# Reading a nanobody interface on a KOW domain protein

A histidine near the target's C-terminus lies where two nanobody loops meet, offering one a surface to rest against and the other a backbone to pair with. It belongs to a KOW domain-containing protein from Ostreococcus mediterraneus.

Target sequence: MGLLRNRKKSATKNETSIKHTSHMVGTIMRTPSALNGCAKSKYEVLHVHDGMARVRPLGMDQELHISVDKLLTVVPAIGGRVRVLKGRCAGSIGKVVELDVRTQKLRVSLENGQDTQESEEKFTFHEVSKLFENSSTD

Starting nanobody: QVQLQESGGGLVQAGGSLRLSCAASGSISTFSWEGWYRQAPGKQREFVAISFDETTTLAGSVKGRFTISRDNAKNTVYLQMNSLEPEDTAVYYCNVGKIFRAYWGQGTQVTVSA

Structure prediction before any mutation:
Amino acid sequence: MGLLRNRKKSATKNETSIKHTSHMVGTIMRTPSALNGCAKSKYEVLHVHDGMARVRPLGMDQELHISVDKLLTVVPAIGGRVRVLKGRCAGSIGKVVELDVRTQKLRVSLENGQDTQESEEKFTFHEVSKLFENSSTD
Amino acid sequence: QVQLQESGGGLVQAGGSLRLSCAASGSISTFSWEGWYRQAPGKQREFVAISFDETTTLAGSVKGRFTISRDNAKNTVYLQMNSLEPEDTAVYYCNVGKIFRAYWGQGTQVTVSA
Repeated sequence: MGLLRNRKKSATKNETSIKHTSHMVGTIMRTPSALNGCAKSKYEVLHVHDGMARVRPLGMDQELHISVDKLLTVVPAIGGRVRVLKGRCAGSIGKVVELDVRTQKLRVSLENGQDTQESEEKFTFHEVSKLFENSSTD
Repeated sequence: QVQLQESGGGLVQAGGSLRLSCAASGSISTFSWEGWYRQAPGKQREFVAISFDETTTLAGSVKGRFTISRDNAKNTVYLQMNSLEPEDTAVYYCNVGKIFRAYWGQGTQVTVSA
């Protein structure tokens, strides 16, 4: 019977799958330098469709469209909140408790279940991004 | 869909210099980090240098001698290695992160003779 087709190698999830991009909305992303003449290089992600992100530079009202391939995650300082973008914990929100730039890893205390008090998980910098938090929002 | 090709390794006398290159193929790539690691025979891979969010961190053993840099037009990451010592002998690997995935190069051999 049902024979599982081997359609994927371990590396088939390359960059902009729909599953991964759905968790970008509401996060802060960056580019290595300002793009398109904008003075800012960090952006709130507003919407993602077909590998293109609609973003708003932080502190500004204008909106830009940037290819997801040009966006990079933002890892906040310890205590900052992130959303997990891919993997088993995708969509989860948590607080950074440890950073190791040398290995590009961080440890996050996830805001998971009500019964689990130590849901700490490790992620690589590319697997999470800082949550956009508007101070006027509740 | 990023492929990395390291180059620039070779044999050099102690006190000499080498510049390693790590060229990314494919479309123009933007990296969350770019770093260099090395592995000597019989030892575990160790950290050498990383550039993340415009901040550079170097292993203590290479501070003042090595510099990491990037040429965006050539889509290439560099490791400038000056004042080389025999203990710098290793295979050097570049490692880069993009949104959702990280990539490793195949490595380039650096041999520093006394």

All structures and changes in binding here come from computation, not experiment. Numbering runs sequentially along each chain and follows no antibody scheme.

Initially, the binder's CDR1 loop lies against target Leu72 and that histidine, His126. CDR2 covers target Val101 and Phe125, CDR3 reaches target Met24, Leu85 and His126, and the framework meets target Arg102. Each trial makes substitutions in the template, the best binder so far.

## Trial 1

What does Thr30Arg/Trp33Phe/Phe100Ile do? The variant is predicted to bind far worse, so the template stays. Binder Thr30 lay beside target Lys70, Trp33 covered target Thr124 through His126, and Phe100 nestled against target Met24 and Leu85. No reliable pose emerges, and with all these sites changed together, the cause remains open.

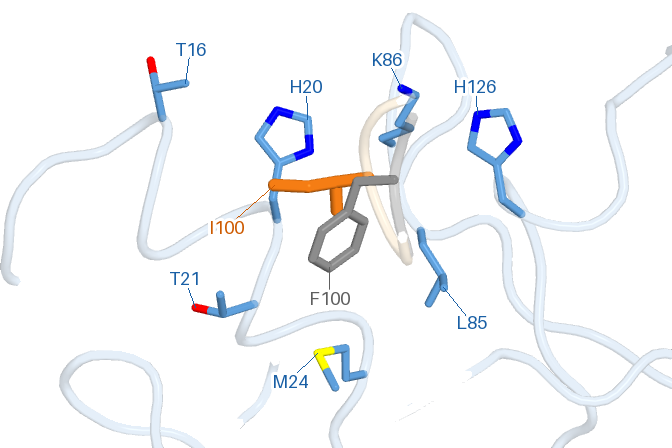
Phe100Ile near target Met24, Leu85 and His126, with the old side chain gray, the new one orange and target residues blue. In every panel, a dashed line is a polar contact in that particular model; the text counts only contacts that most of the models share.

## Trial 2

How does Ser32Leu/Trp33Phe/Thr57Asp fare? It is predicted to bind better and becomes the template. Binder position 32 loses a backbone hydrogen bond to target Arg30, but leucine keeps target Leu72 and reaches Phe125 and His126. The smaller ring at binder position 33 retains only target Gln104, so leucine may fill space that tryptophan vacates. In CDR2, Asp57 forms a salt bridge with target Arg102, which threonine only grazed, and neighboring Leu58 gains a backbone hydrogen bond to the same arginine. Nonpolar contact, charge pairing or both could explain the gain.

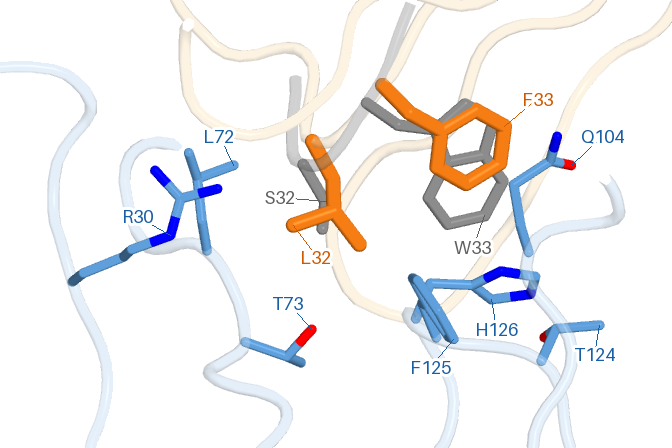
Ser32Leu/Trp33Phe with target Leu72, Gln104, Phe125 and His126.

## Trial 3

What follows from Ser29Leu/Ile50Ala/Phe100Arg? Predicted binding is far worse, with no dependable pose. Binder Ser29 hardly met the target, but Ile50 touched target Val101 and Gln104, which alanine may be too short to reach. Arginine would also bring charge into the largely nonpolar surroundings of binder Phe100.

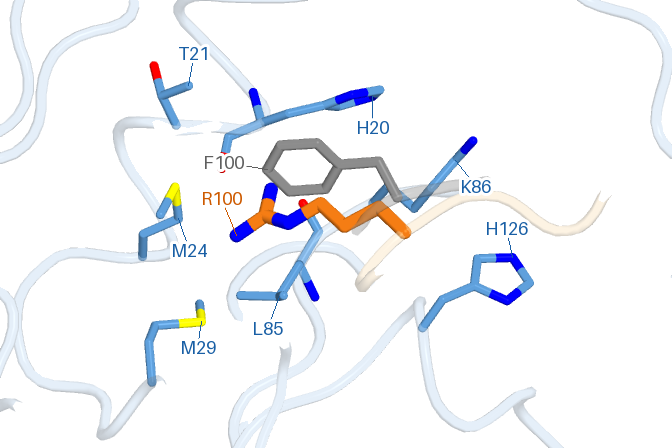
Phe100Arg laid onto the template's pose, near target Met24, Leu85 and Lys86.

## Trial 4

Suppose only CDR3 changes, with Phe100Leu/Arg101Trp/Ala102Leu? This design is predicted to bind worse and is set aside. Binder Leu100 preserves the backbone hydrogen bonds to target Lys86 and His126 but loses target Thr21, Met24 and Val68. Binder Trp101, like the arginine before it, only brushes target His126, while binder Leu102 now rests against it. The new contacts, including binder Ile99 against target Thr73, apparently fail to offset the costs.

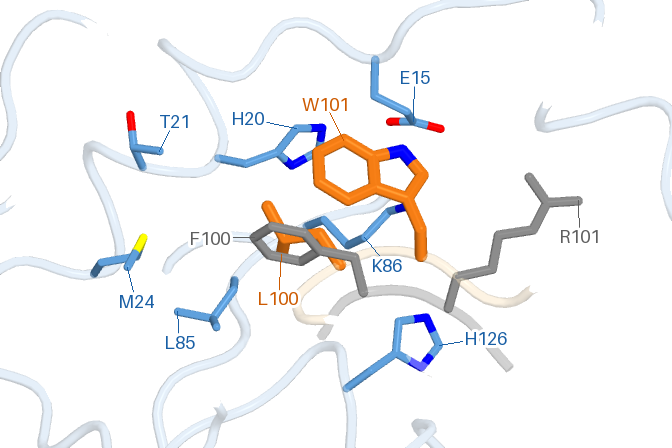
Phe100Leu/Arg101Trp with target His20, Met24, Leu85 and His126.

## Trial 5

How do the glutamines of Ile50Gln/Phe100Gln/Arg101Gln compare? The variant is predicted to bind far worse. It cannot be placed with confidence, but polar amides are plausibly poor replacements for binder Ile50 against target Val101 and binder Phe100 against target Met24 and Leu85.

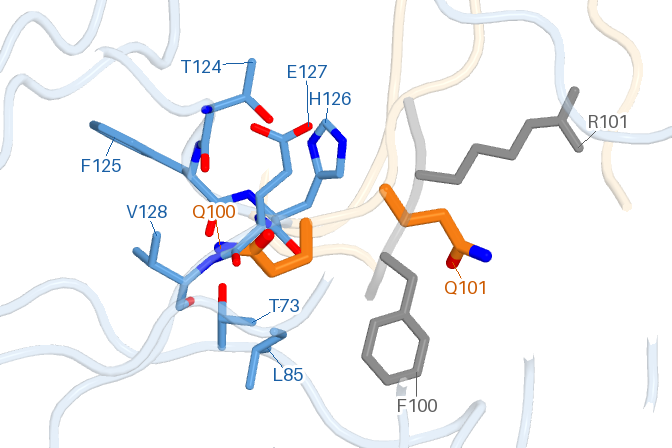
Phe100Gln/Arg101Gln laid onto the template's pose, near target Leu85 and His126.

## Trial 6

What happens with Phe33Leu/Ile50Tyr/Phe52Leu? Binding is expected to be far worse, and the pose is unresolved. In the template, these binder residues together cover target Val101, Gln104 and Phe125. The replacements remain largely hydrophobic, which suggests that shape matters here too.

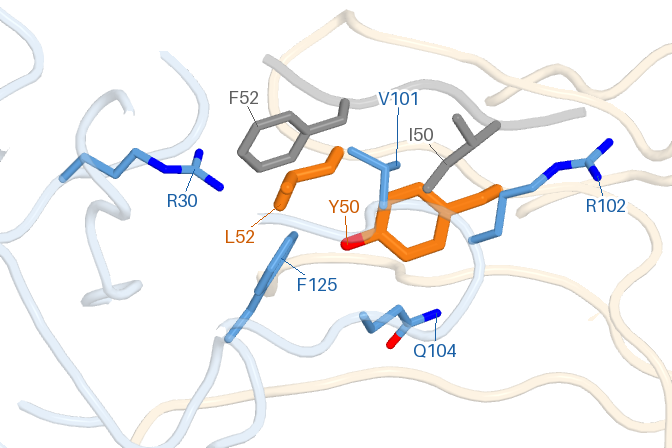
Ile50Tyr/Phe52Leu with target Val101, Gln104 and Phe125.

## Trial 7

Where does Ser29Phe/Phe100Leu/Ala102Met lead? The result is predicted to bind better, and all three substitutions enter the template. Binder position 29 stays peripheral, skimming target Asp69 instead of Pro32. Binder Leu100 gives up much of the ring's reach but keeps target Leu85 and the backbone hydrogen bonds. Binder Met102 lies against target His126, which alanine scarcely reached. Elsewhere, binder Thr30 regains target Pro32 and Leu72, lost in trial 2, and binder Phe33 picks up target Thr124.

Trial 4 also contained Phe100Leu, so the opposite outcomes must reflect its companions: Phe29, methionine rather than leucine at 102, or keeping Arg101.

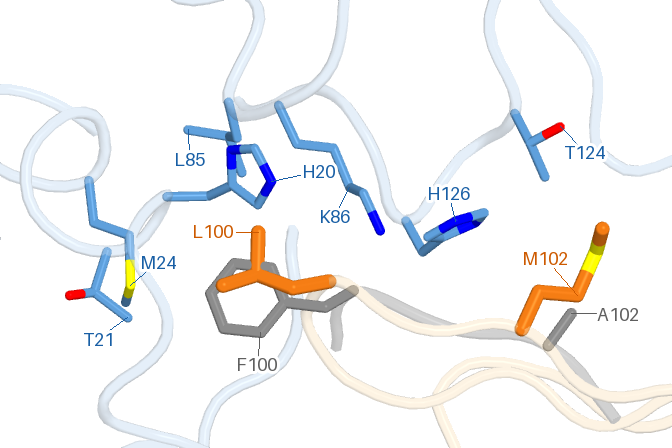
Phe100Leu/Ala102Met with target Leu85, Lys86 and His126.

## Trial 8

What should we expect of Thr30Ile/Ile99Tyr/Arg101Gly? It is predicted to bind far worse than the new template. Binder Ile30 adds target Leu35 but loses threonine's backbone hydrogen bond with target Asp69. Binder Tyr99 trades target Met29 and Leu71 for Met24 and a backbone hydrogen bond to Lys86. Glycine removes a positive charge near that lysine, yet the pose shifts and binder Lys98 loses its salt bridge to target Asp69. Added bulk and flexibility may unsettle CDR3.

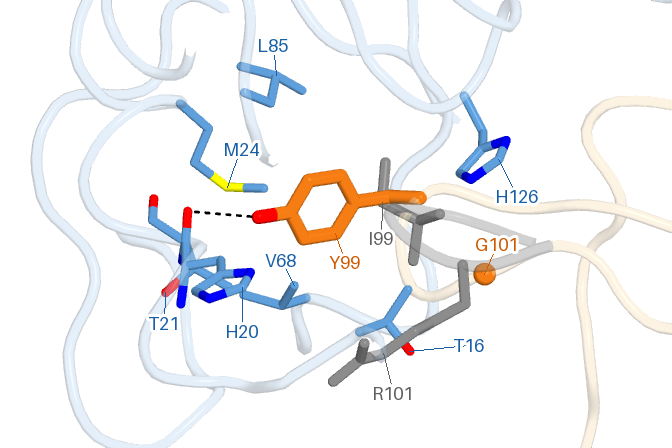
Ile99Tyr/Arg101Gly with target Met24, Val68 and Leu85.

## Trial 9

And Leu32Tyr/Phe52Thr/Leu58Met? Far worse binding is predicted, without a trustworthy pose. Binder Leu32 and Phe52 both touched target Phe125, and enlarging one while shrinking the other may spoil that fit. Binder Leu58 held target Arg102 by a backbone hydrogen bond, which methionine could in principle preserve.

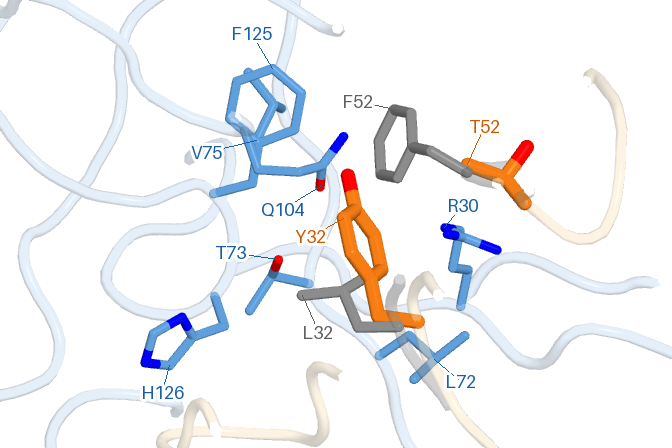
Leu32Tyr/Phe52Thr with target Leu72, Gln104 and Phe125.

## Trial 10

What is the effect of Ile28Asp/Phe31Val/Met102His? This variant is predicted to bind far worse. Binder Asp28 gains a salt bridge to target Lys70 where isoleucine had no stable contact. Binder position 31 still only grazes target Leu72, and binder His102 keeps target His126. Although binder Phe33 loses target Thr124, the contacts do not explain so large a drop.

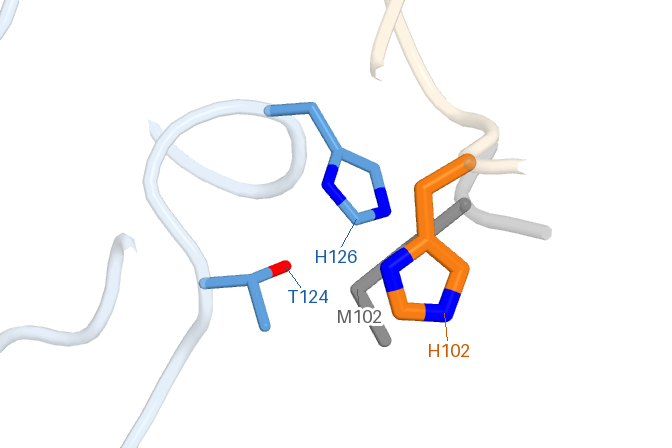
Met102His with target Thr124 and His126.

## Trial 11

How does the interface respond to Phe33Tyr/Ile99Phe/Arg101Lys? Modelled binding is far worse. Binder Tyr33 keeps target Gln104 but loses Thr124, binder Phe99 exchanges target Leu71 for Met24, and binder Lys101 only skims the surface. The salt bridges from binder Asp53 to target Arg30 and binder Lys98 to target Asp69 disappear, perhaps because larger side chains disturb the fit nearby.

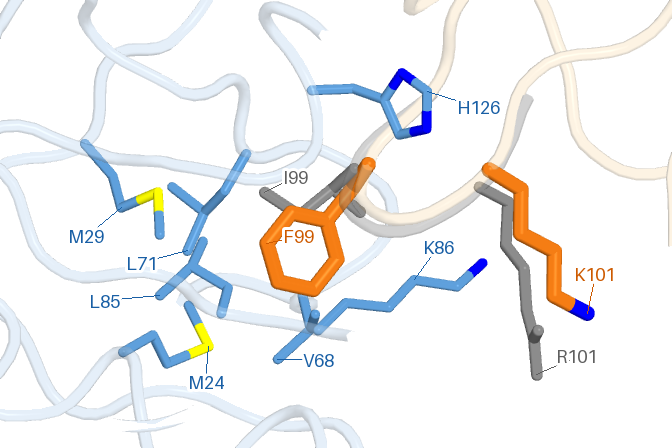
Ile99Phe/Arg101Lys with target Met24, Met29, Val68 and Lys86.

## Trial 12

What comes of Phe29Val/Leu32Glu/Phe52Ser? The design is predicted to bind far worse and finds no convincing pose. Glutamate would put a charge where binder Leu32 met target Leu72 and Phe125, while serine removes the ring covering target Val101 and Phe125. Either could undermine this hydrophobic patch.

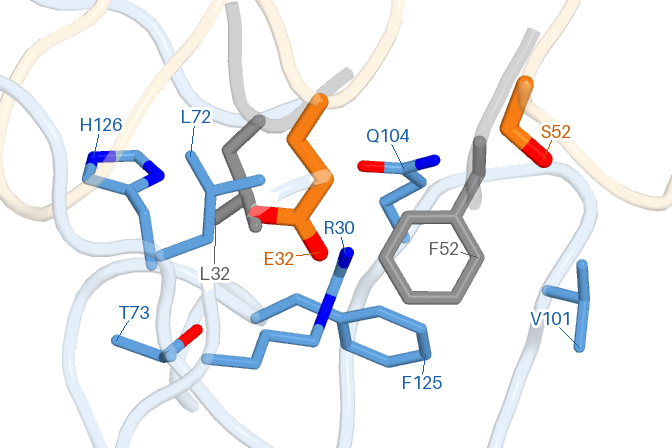
Leu32Glu/Phe52Ser with target Leu72, Val101 and Phe125.

## Trial 13

Suppose only CDR1 changes, with Ser27Ala/Thr30Arg/Leu32Pro? The prediction is far worse binding, with an uncertain pose. Binder Ser27 had no lasting contact to lose. Arginine at binder position 30 may repel target Lys70, and proline may distort the loop where leucine met target Leu72 and Phe125.

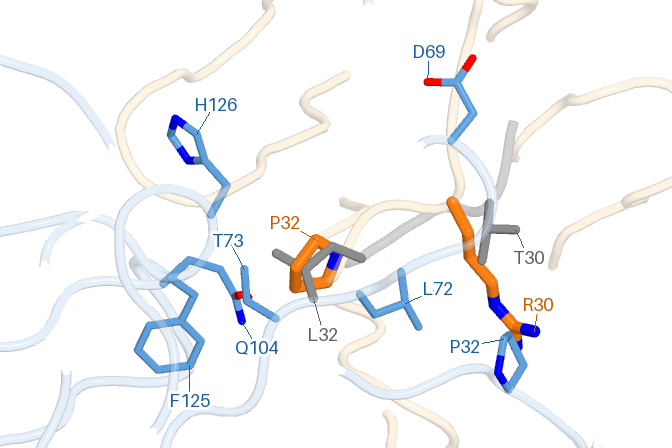
Thr30Arg/Leu32Pro laid onto the template's pose, near target Pro32, Leu72 and Phe125.

## Trial 14

What about Thr30Arg/Asp57Ser/Leu100Ile? It is predicted to bind far worse, and no pose is well supported. Serine cannot sustain the salt bridge to target Arg102. Isoleucine branches closer to the backbone than leucine and might disturb the hydrogen bonds to target Lys86 and His126. However, binder Arg30 and Ile100 also came together in trial 1, so their effects remain entangled.

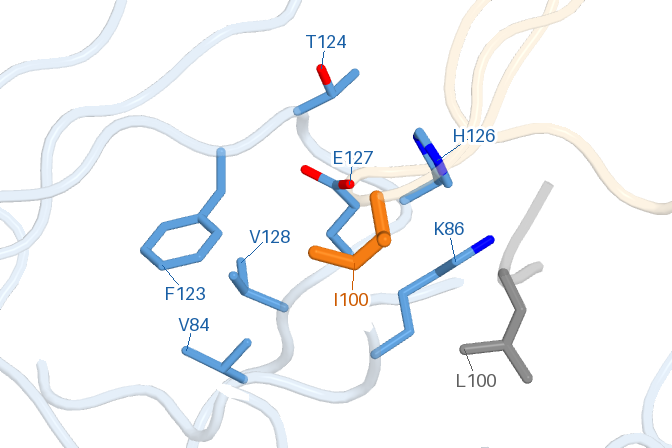
Leu100Ile laid onto the template's pose, near target Lys86 and His126.

## Trial 15

How does Ser27Trp/Thr30Trp/Tyr103Met turn out? Computed binding is far worse. Binder positions 27 and 103 make no consistent contact before or after. Binder Trp30 reaches target Leu35 but loses Leu72 and the backbone hydrogen bond with Asp69. Binder Glu54 gains a salt bridge to target Lys40, while binder Lys98 loses its own to target Asp69. Releasing that aspartate may be part of the cost.

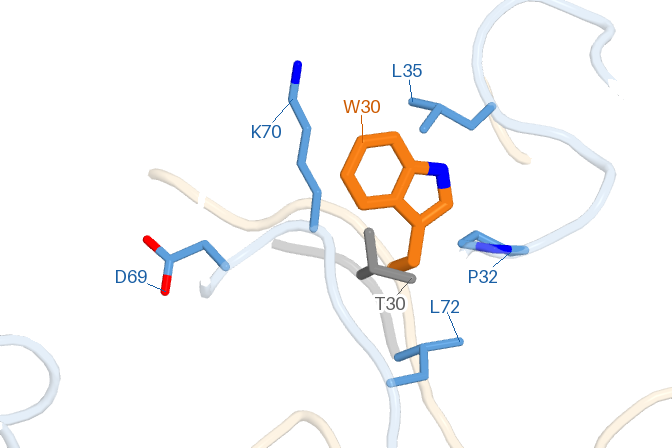
Thr30Trp with target Pro32, Leu35, Asp69 and Leu72.

## Trial 16

What does Leu32Glu/Leu58Tyr/Ile99Gly bring? This combination is predicted to bind far worse, leaving its placement unclear. Glycine removes the side chain that lay against target Met29, Val68 and Leu71, and glutamate again introduces charge near target Leu72 and Phe125. Both plausibly sacrifice nonpolar contact.

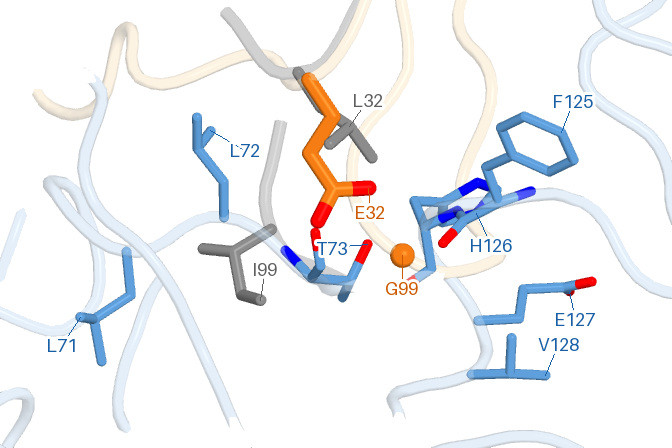
Leu32Glu/Ile99Gly laid onto the template's pose, near target Leu71, Leu72 and Phe125.

## Trial 17

Which way does Thr30Val/Leu32Ala/Leu100Trp go? It is predicted to bind far worse. Binder Val30 keeps threonine's neighbors but loses the backbone hydrogen bond with target Asp69. Binder Ala32 gains a backbone hydrogen bond to target Arg30 while surrendering Leu72, Phe125 and His126. Binder Trp100 reaches target His20, Thr21, Met24 and Val68 but loses Leu85 and the backbone pairing with His126. The pose shifts, suggesting that the redistributed bulk fits poorly.

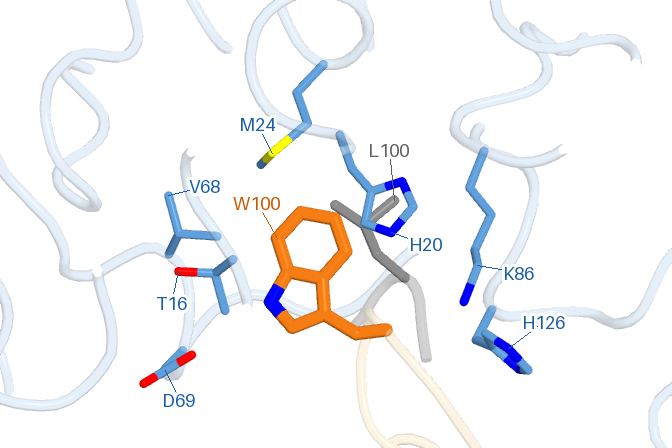
Leu100Trp with target His20, Met24, Val68 and His126.

## Trial 18

What results from Phe33Gln/Ala59Pro/Ile99Thr? Predicted binding is far worse, with no credible pose. Polar side chains replace binder Phe33, which met target Gln104 and Thr124, and binder Ile99, which met target Met29, Val68 and Leu71. Those contacts probably suffer, and proline might constrain CDR2 near target Arg102.

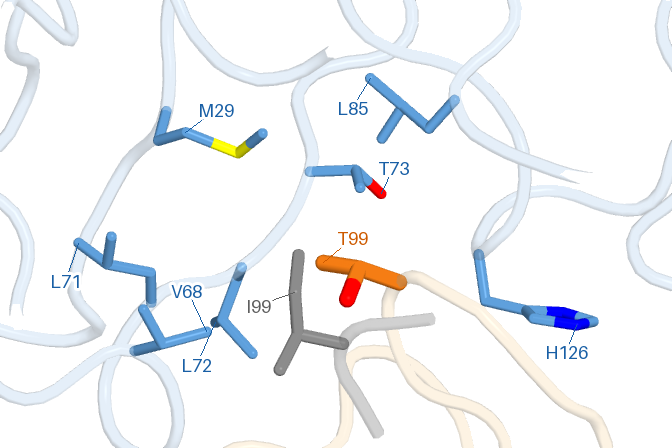
Ile99Thr laid onto the template's pose, near target Met29, Val68 and Leu71.

## What does this target want?

The best design comes from trial 7. It carries Ser29Phe/Ser32Leu/Trp33Phe/Thr57Asp/Phe100Leu/Ala102Met, has a confidently modelled interface, and is predicted to bind far better than the start.

Final nanobody: QVQLQESGGGLVQAGGSLRLSCAASGSIFTFLFEGWYRQAPGKQREFVAISFDETTDLAGSVKGRFTISRDNAKNTVYLQMNSLEPEDTAVYYCNVGKILRMYWGQGTQVTVSA

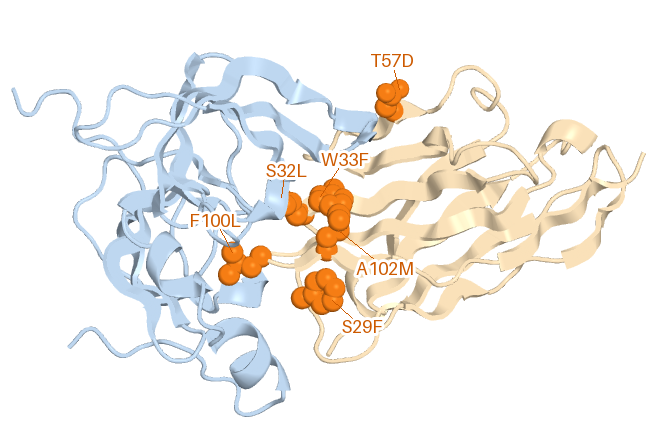
The whole final complex, with the target pale blue, the binder pale orange and side chains that differ from the start as orange spheres.

Because substitutions always came in groups, preferences at single positions are inferences. The predictions favor a closely fitted hydrophobic center, with binder Leu32, Phe33, Ile50 and Phe52 covering target Leu72, Val101, Gln104 and Phe125. In CDR3, they favor medium-sized nonpolar side chains: Ile99 against target Met29, Val68 and Leu71, Leu100 against target Leu85, and Met102 against target His126.

Around these, they favor complementary charges, pairing binder Asp53, Asp57 and Lys98 with target Arg30, Arg102 and Asp69, respectively. They also favor keeping the backbone hydrogen bonds from the binder's small Thr30 to target Asp69 and from its Leu100 to target Lys86 and His126.

The predictions argue against charged or polar replacements in the hydrophobic patches, extra bulk at binder position 30, and resizing binder Leu32 or Ile99. They favor added contacts that leave the surrounding fit intact.